# Tuning a nanobody against a Pseudomonas YD repeat-containing protein

Target, the YD repeat-containing protein: MAALAQVCTEGGHYRWQTLGDKPRVVEHWTSDGEHYHFRYDLDSRTSWATDVLGRELEVRYNADHRVVASRDYGGERYAIELDEHGNMVGLTLPDGNRLQFKYDEFSRLLEETDPLGRKTTYEYHHLTTLVTQVSYPDGSTWRARYDDKGNLLAEFDALGQMTDT

Starting nanobody, numbered sequentially along the chain: QVQLVESGGGLVQAGGSLRLSCGASGTIAGFIFLGWYRQASGKQRELVASIISSGGTYYADSVKGRFTISRDNAKNTVYLQMNSLKPEDTAVYYCKALKLSSTLLFSYWGQGTQVTVSS

The two are predicted to dock like this:
């Protein structure tokens, strides 16, 4: 799973370190400014992700190394379902809603489906993880344009009206 | 770096209304959940209302029928319209967002805005 994430060179980057019997991600960053550091406790099957503000997300995984739960720094708990490739295909939110997800061959999110079968879809800038369009079930969209370096140039509403960035 | 900024809190008499806003300081593309939580003095933080990207909403029983959550995708903003306010609605209100990027879940909390409902 993590090797597939490195195919997306500008939108998602991982640094690896051998911990125990496997290489594990110790750092992840994206061109839109997300940056996480990870630490692991292999005995309790727990990991933590710390963002640029020092905020920590706790993740529990099972004996098959699949994430089964997480808790954010505000104490909220999530139930998580992964496929064989490590993609999050199911998420149970604190409000009880369950979302389902589909991905392309580069593990980029293509589609999410709510409990009523309504779908939100995503499009990307070339082979990056920079989202160029989100399409909502009501027909509205959010769209974005980027320069060759991945900097956000413009955002657009459903009527094509540009909003400043 | 995504930051959430709440606004619209303040003092209001019972029976009154307030509208809270939560704006993101960066792009919010990929946010699958936006929600409002509140924490009254001496109590645990509770989920008040939420909206997922499809438009599906949730409301706590204590606010159902009085509060309405909405999302303006073009402005990257979520709103909480609070009507028929009661003294027991007094709390710090927090905005929360979840973003799914690749296979990682990112969580963001706002700083909070005080809502005080006088009797």
């Amino acid at each position: 799973m993590a090797a597939l994430a490195q195919v997306c060179t500008e939108g998602g980057h991982y640094r690896w370190q051998t911990l125990g019997d496997k290489p594990r991600v110790v750092e992840h960053w994206t061109s839109d400014g997300e940056h996480y550091h990870f630490r692991y406790d292999l005995d309790s099957r727990t990991s933590w992700a710390t963002d640029v503000l020092g905020r920590e997300l706790e993740v529990r995984y099972n004996a098959d190394h699949r994430v089964v739960a997480s808790r954010d720094y505000g104490g909220e708990r999530y139930a998580i379902e992964l496929d064989e490739h490590g993609n999050m295909v199911g998420l149970t939110l604190p409000d009880g809603n369950r979302l389902q997800f589909k991905y392309d061959e580069f593990s980029r999110l293509l589609e999410e489906t709510d409990p009523l079968g309504r779908k939100t879809t995503y499009e990307y800038h070339h082979l990056t993880t920079l989202v160029t369009q989100v399409s909502y079930p009501d027909g509205s969209t959010w769209r974005a344009r980027y320069d060759d370096k991945g900097n956000l140039l413009a955002e657009f509403d459903a009527l094509g009206q540009m909003t400043d960035t | 770096q995504v930051q959430l900024v709440e606004s619209g809190g303040g003092l209001v008499q019972a029976g009154g209304s307030l509208r809270l806003s939560c704006g993101a300081s960066g792009t919010i593309a990929g946010f699958i959940f936006l929600g409002w939580y509140r924490q009254a003095s001496g109590k645990q933080r509770e989920l008040v209302a939420s909206i997922i990207s499809s438009g599906g909403t949730y409301y706590a029983d204590s606010v159902k029928g009085r509060f309405t959550i909405s999302r303006d995708n073009a402005k990257n903003t979520v709103y909480l319209q609070m009507n028929s306010l009661k003294p027991e609605d007094t709390a710090v209100y927090y905005c929360k967002a979840l973003k799914l990027s690749s296979t990682l879940l990112f969580s963001y909390w706002g700083q909070g805005t005080q809502v005080t409902v006088s009797s």

All structures and effects here come from computer prediction, and none has been confirmed by experiment.

## The CDR1 and CDR3 contacts

The first mutant combines A29W and L98W, and the modelled interface deteriorates sharply against the starting design, our initial reference. Binder A29 sits against target V131 and W142, and binder L98 against target Y78. No reliable pose emerges, perhaps because one site or both lack room for tryptophan.

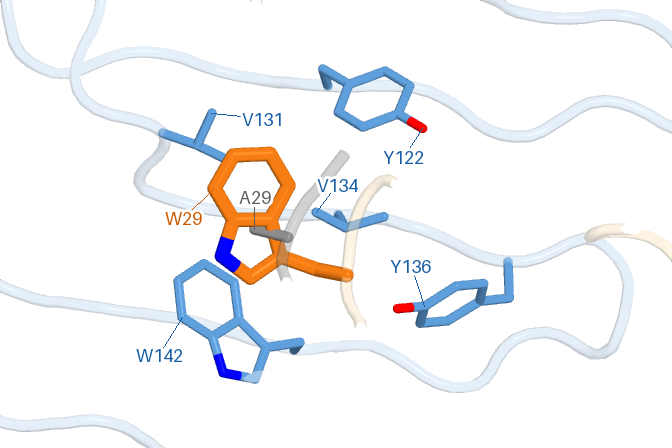
A29W near target V131 and W142, with the old side chain gray, the new one orange and target residues blue. Throughout, dashed lines are the polar contacts of just the one model drawn; a bond that most other predictions lack is treated as absent in the text.

A29D with T103G is computed to be very unfavorable. The model cannot place this mutant either. Aspartate would bring charge to the nonpolar patch at target W142, while glycine removes the side chain that meets target N87 and S107.

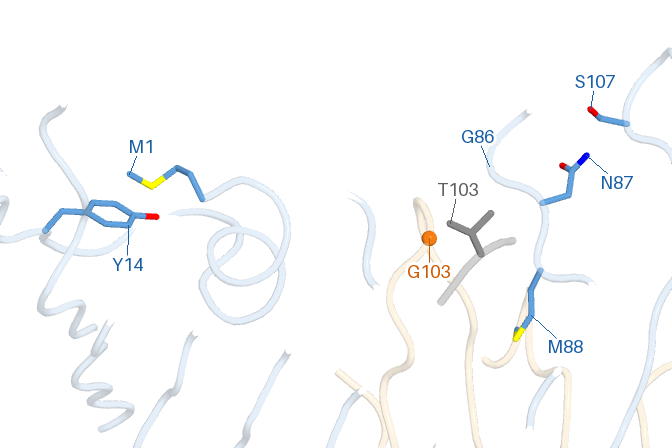
T103G near target N87, M88 and S107.

S102D plus S107G is predicted to be very harmful. Binder S102 only grazes the target, whereas binder S107 hydrogen-bonds to target D72. With no dependable pose, the added charge and a looser CDR3 are both suspects.

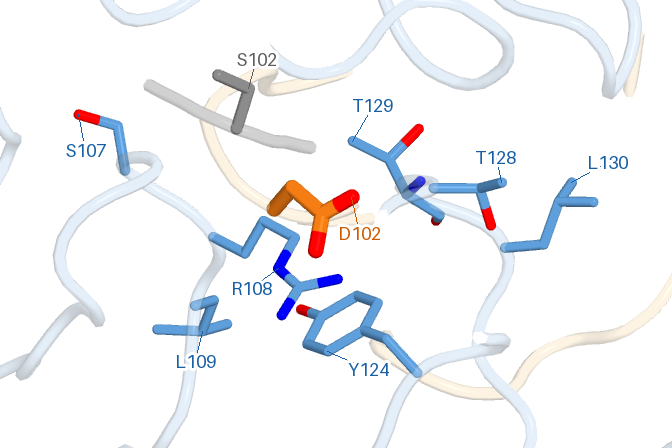
S102D, overlaid on the reference pose, near target S107, R108 and L109.

With G30I, T103S and S107A, the modelled interface improves, and this mutant becomes the reference. Glycine 30 hardly reached the target, but isoleucine lies against target V131 and W142, a plausible hydrophobic gain. Binder S103 makes lighter contact than threonine did. Binder A107 still rests on target D72, so the serine's hydrogen bond appears dispensable. The backbone of binder A29 also gains a hydrogen bond to target Y136.

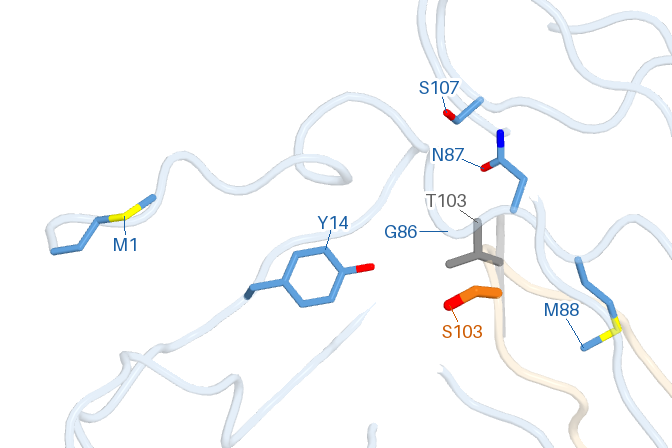
T103S near target G86, N87 and M88.

A29L with L100V is less likely to bind, by the model. The pose shifts, and residue 29 loses target Y136 and W142. Leucine 100 reached target M88, F101 and L109, while the shorter valine keeps only M88. That hydrophobic patch may need a longer side chain, though either mutation could cause the shift.

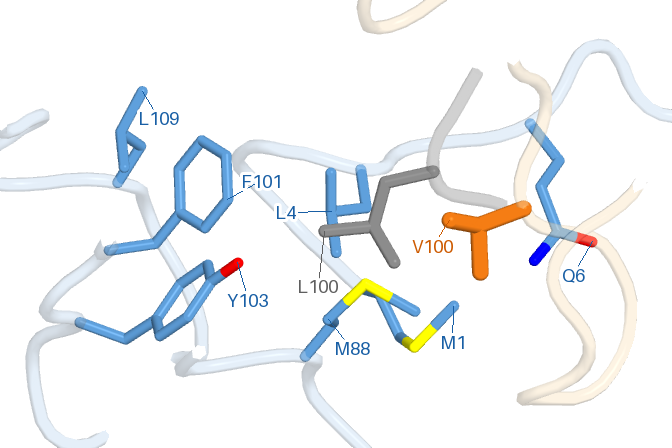
L100V near target M88, F101 and L109.

## Position 54 and the flanking loops

Pairing S54G with L100M makes the modelled interface deteriorate severely, leaving no trustworthy pose. Binder S54 hydrogen-bonds to target D114 and touches P137, and glycine has no hydroxyl to offer. Methionine keeps position 100 hydrophobic but trades a branched shape for a flexible one.

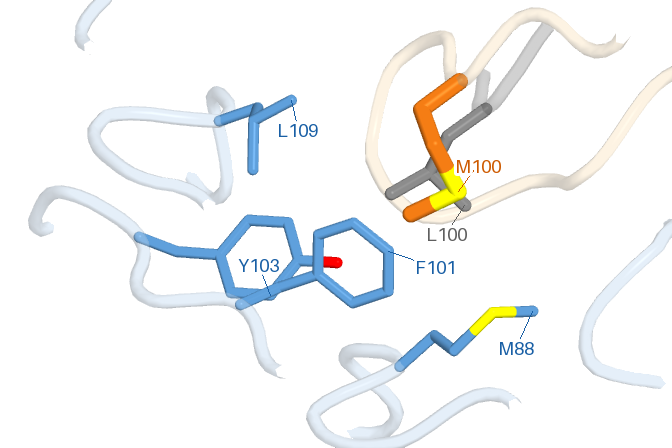
L100M near target M88, F101 and L109.

S54M and K99N together are computed to be strongly unfavorable. The complex is too uncertain to inspect, but both mutations remove partners for acidic residues: binder S54 bonds to target D114, and binder K99 forms a salt bridge with target D32.

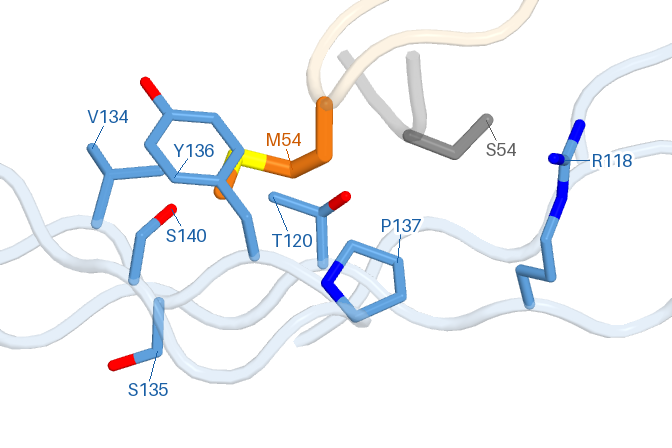
S54M, overlaid on the reference pose, near target T120, Y136 and P137.

For I30L, I32W and Y108I, the prediction is considerable harm. In the reference, binder I30 covers target V131 and W142, binder I32 meets target F101 and E112, and binder Y108 lies against target R55. Crowding by tryptophan is conceivable, but no convincing pose is available to test that idea.

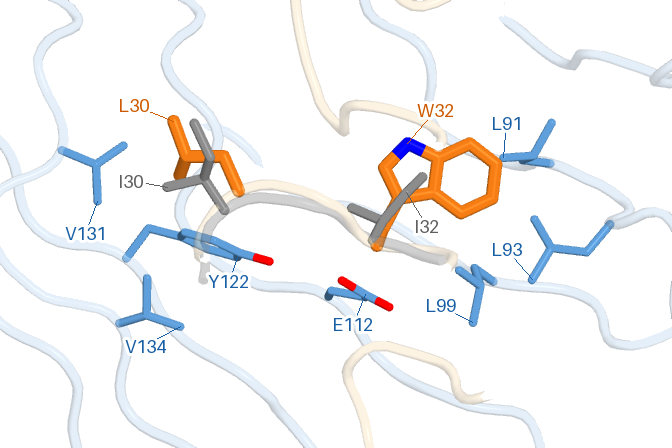
I32W and I30L, overlaid on the reference pose, near target L99, E112 and V131.

## The CDR2 surface and its supporting contacts

Y58N with S101N is predicted to be helpful, and both mutations are carried forward. Asparagine 58 only brushes target D95 and N97, where tyrosine leaned on D95. Position 101 goes from no stable contact to grazing target V7, E10 and H28. These faint contacts do not explain the gain.

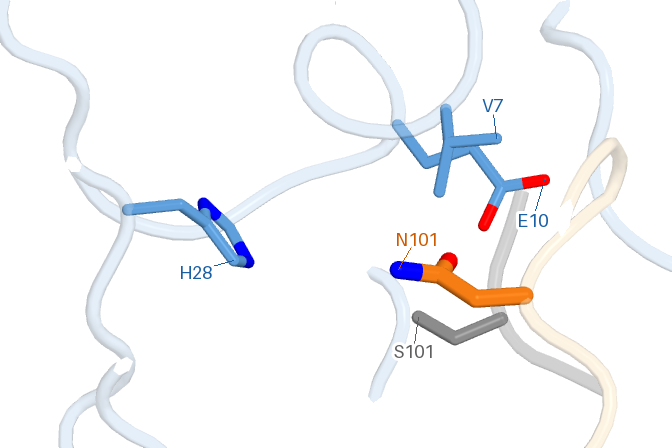
S101N near target V7, E10 and H28.

Adding I52L and G56L is computed to be favorable, giving a new reference. Residue 52 moves its contact from target D114 to P115. Glycine 56 hardly touched the target, while leucine covers target P115 and L116. Burying this nonpolar loop probably outweighs the contacts lost between binder F33 and target L93, and between binder L47 and target D95.

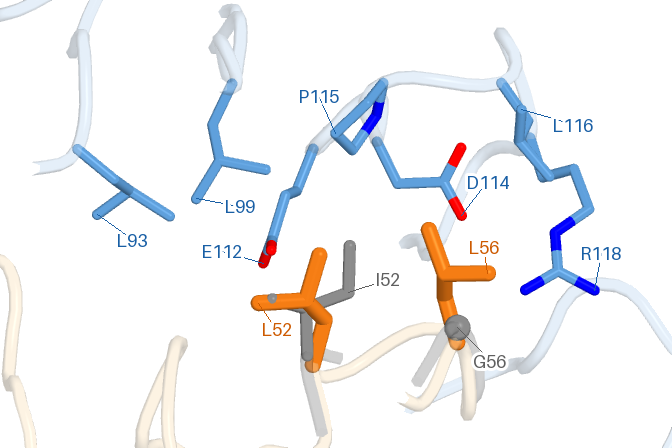
I52L and G56L near target D114, P115 and L116.

The mutant carrying F33Y and S54R is far less likely to bind, by the model, and finds no settled pose. Tyrosine adds a hydroxyl near hydrophobic target L93. Arginine might seem a good partner for target D114, but it may be too long for the spot serine occupies beside target P137.

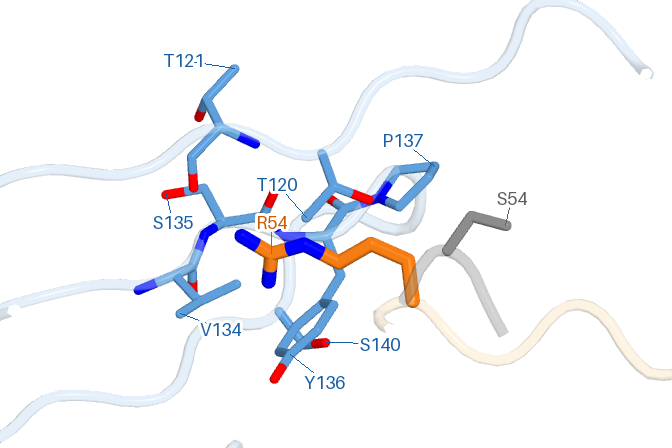
S54R, overlaid on the reference pose, near target T120, Y136 and P137.

Under L56I and K96Y, the modelled interface deteriorates greatly. Isoleucine keeps target L116 but exchanges P115 for D114 and R118. Tyrosine 96 hydrogen-bonds to target D72 and Y78, yet cannot reproduce lysine's salt bridges with target D72 and E76. Leaving these acids without that positive charge is a likely cost. Binder Q1 also loses contacts, and those regained by binder F33, L47 and S50 do not compensate.

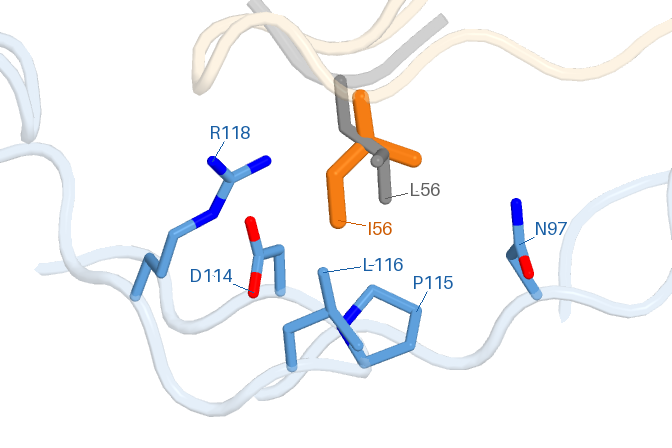
L56I near target D114, L116 and R118.

S54R, this time with N101T and L104G, is again predicted to be highly harmful, with no credible pose. Binder N101 and L104 contribute little direct contact, so suspicion falls on replacing the serine that bonds to target D114. Glycine could also unsettle CDR3.

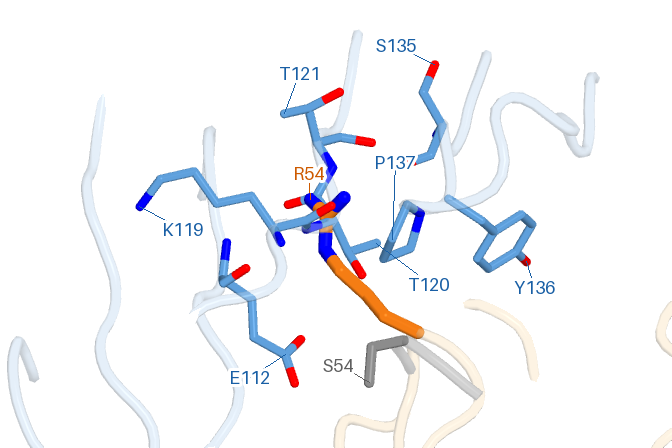
S54R, overlaid on the reference pose, near target E112, T120 and P137.

## The CDR3 tip and the CDR1 edge

L98V with S103Y is computed to be unfavorable. Valine scarcely reaches target Y78, which leucine pressed against. Tyrosine 103 finds target Y14 in place of serine's light contacts around target G86. Hydrogen bonds from binder Q1, S53 and S102 disappear, suggesting that the disturbance spreads beyond the mutated sites.

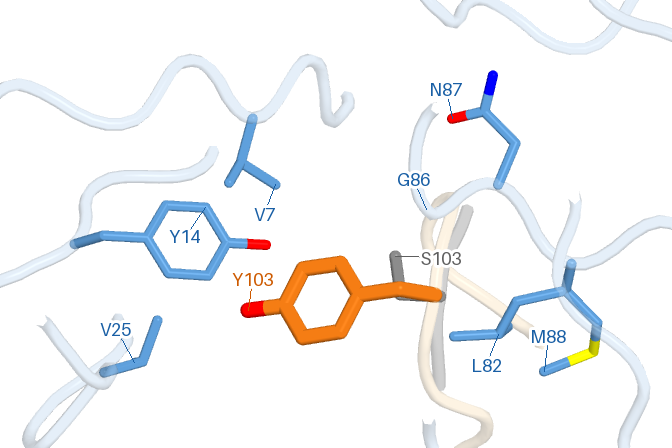
S103Y near target Y14, G86 and M88.

The combination of S103V and L105Y is less likely to bind, by the model. Valine makes no lasting contact. Tyrosine 105 retains leucine's partners, target Y78 and L91, adds L57 and M88, and hydrogen-bonds to S70. However, binder L100 loses target M88, and binder S53 loses target T120 and Y122. The larger ring may gain its contacts at the expense of the overall fit.

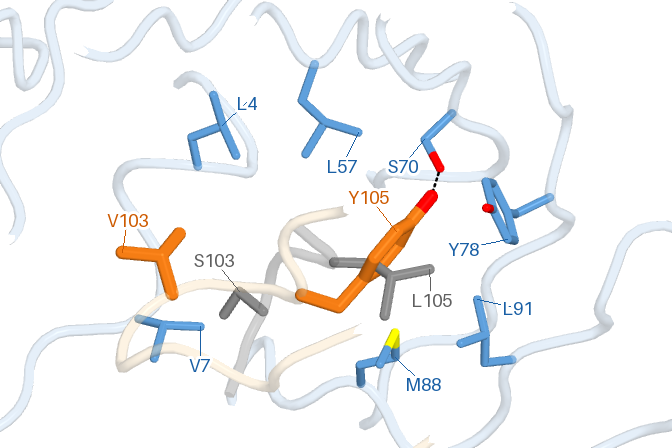
L105Y and S103V near target S70, Y78, M88 and L91.

I30D plus N101L is predicted to do substantial harm. Aspartate only skims target Y122 and V131, where isoleucine sat against V131, and position 101 remains without a stable partner. Binder Q1 and V2 also lose hydrogen bonds. Putting charge on a hydrophobic patch is a plausible cause.

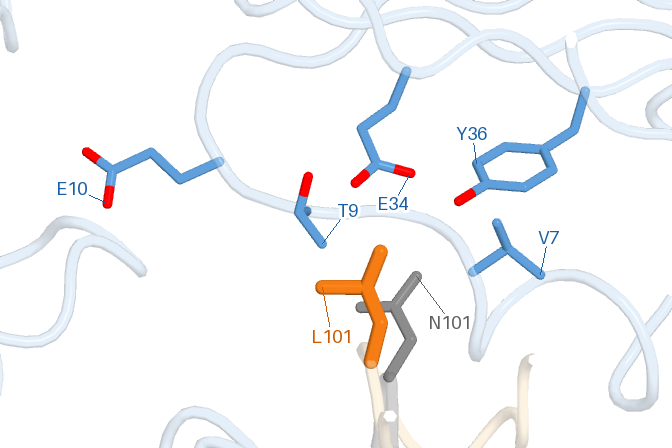
N101L near target V7, E10 and E34.

## What this target wants

The best design carries G30I, I52L, G56L, Y58N, S101N, T103S and S107A. By the model, it is much more likely to bind than the start, and its pose is predicted with confidence.

Final sequence: QVQLVESGGGLVQAGGSLRLSCGASGTIAIFIFLGWYRQASGKQRELVASILSSGLTNYADSVKGRFTISRDNAKNTVYLQMNSLKPEDTAVYYCKALKLNSSLLFAYWGQGTQVTVSS

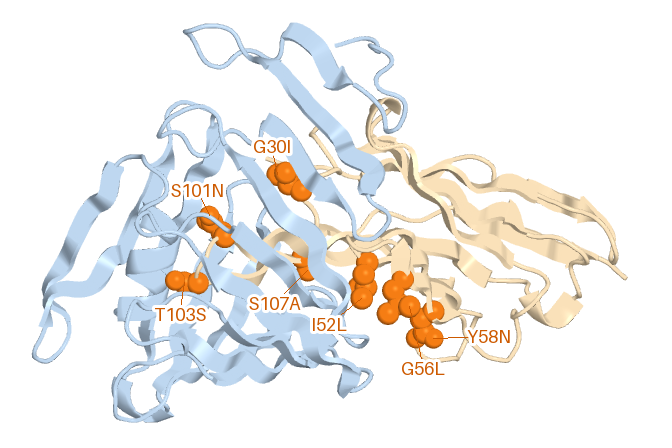
The final complex, with the target pale blue, the binder pale orange and side chains that differ from the start as orange spheres.

Since the mutations always come in groups, preferences at single positions are inferences. The predictions favor medium-sized aliphatic side chains on the target's nonpolar patches: binder I30 on target V131, binder I32 and L100 around target F101, binder L52 and L56 on the target's P115–L116 loop, and binder L98 and L105 on target Y78.

They also favor keeping partners for the target's acids. Binder K96 supplies positive charge to target D72 and E76, backed by hydrogen bonds from framework W109 and Y37. Binder K99 pairs with target E34, and the small hydroxyls of binder S53 and S54 serve target E112 and D114.

The changes to avoid, going by the predictions, are replacing binder A29, S54 or K96, shortening L98 or L100, putting aspartate at 30, and introducing large aromatics at 32, 98, 103 or 105.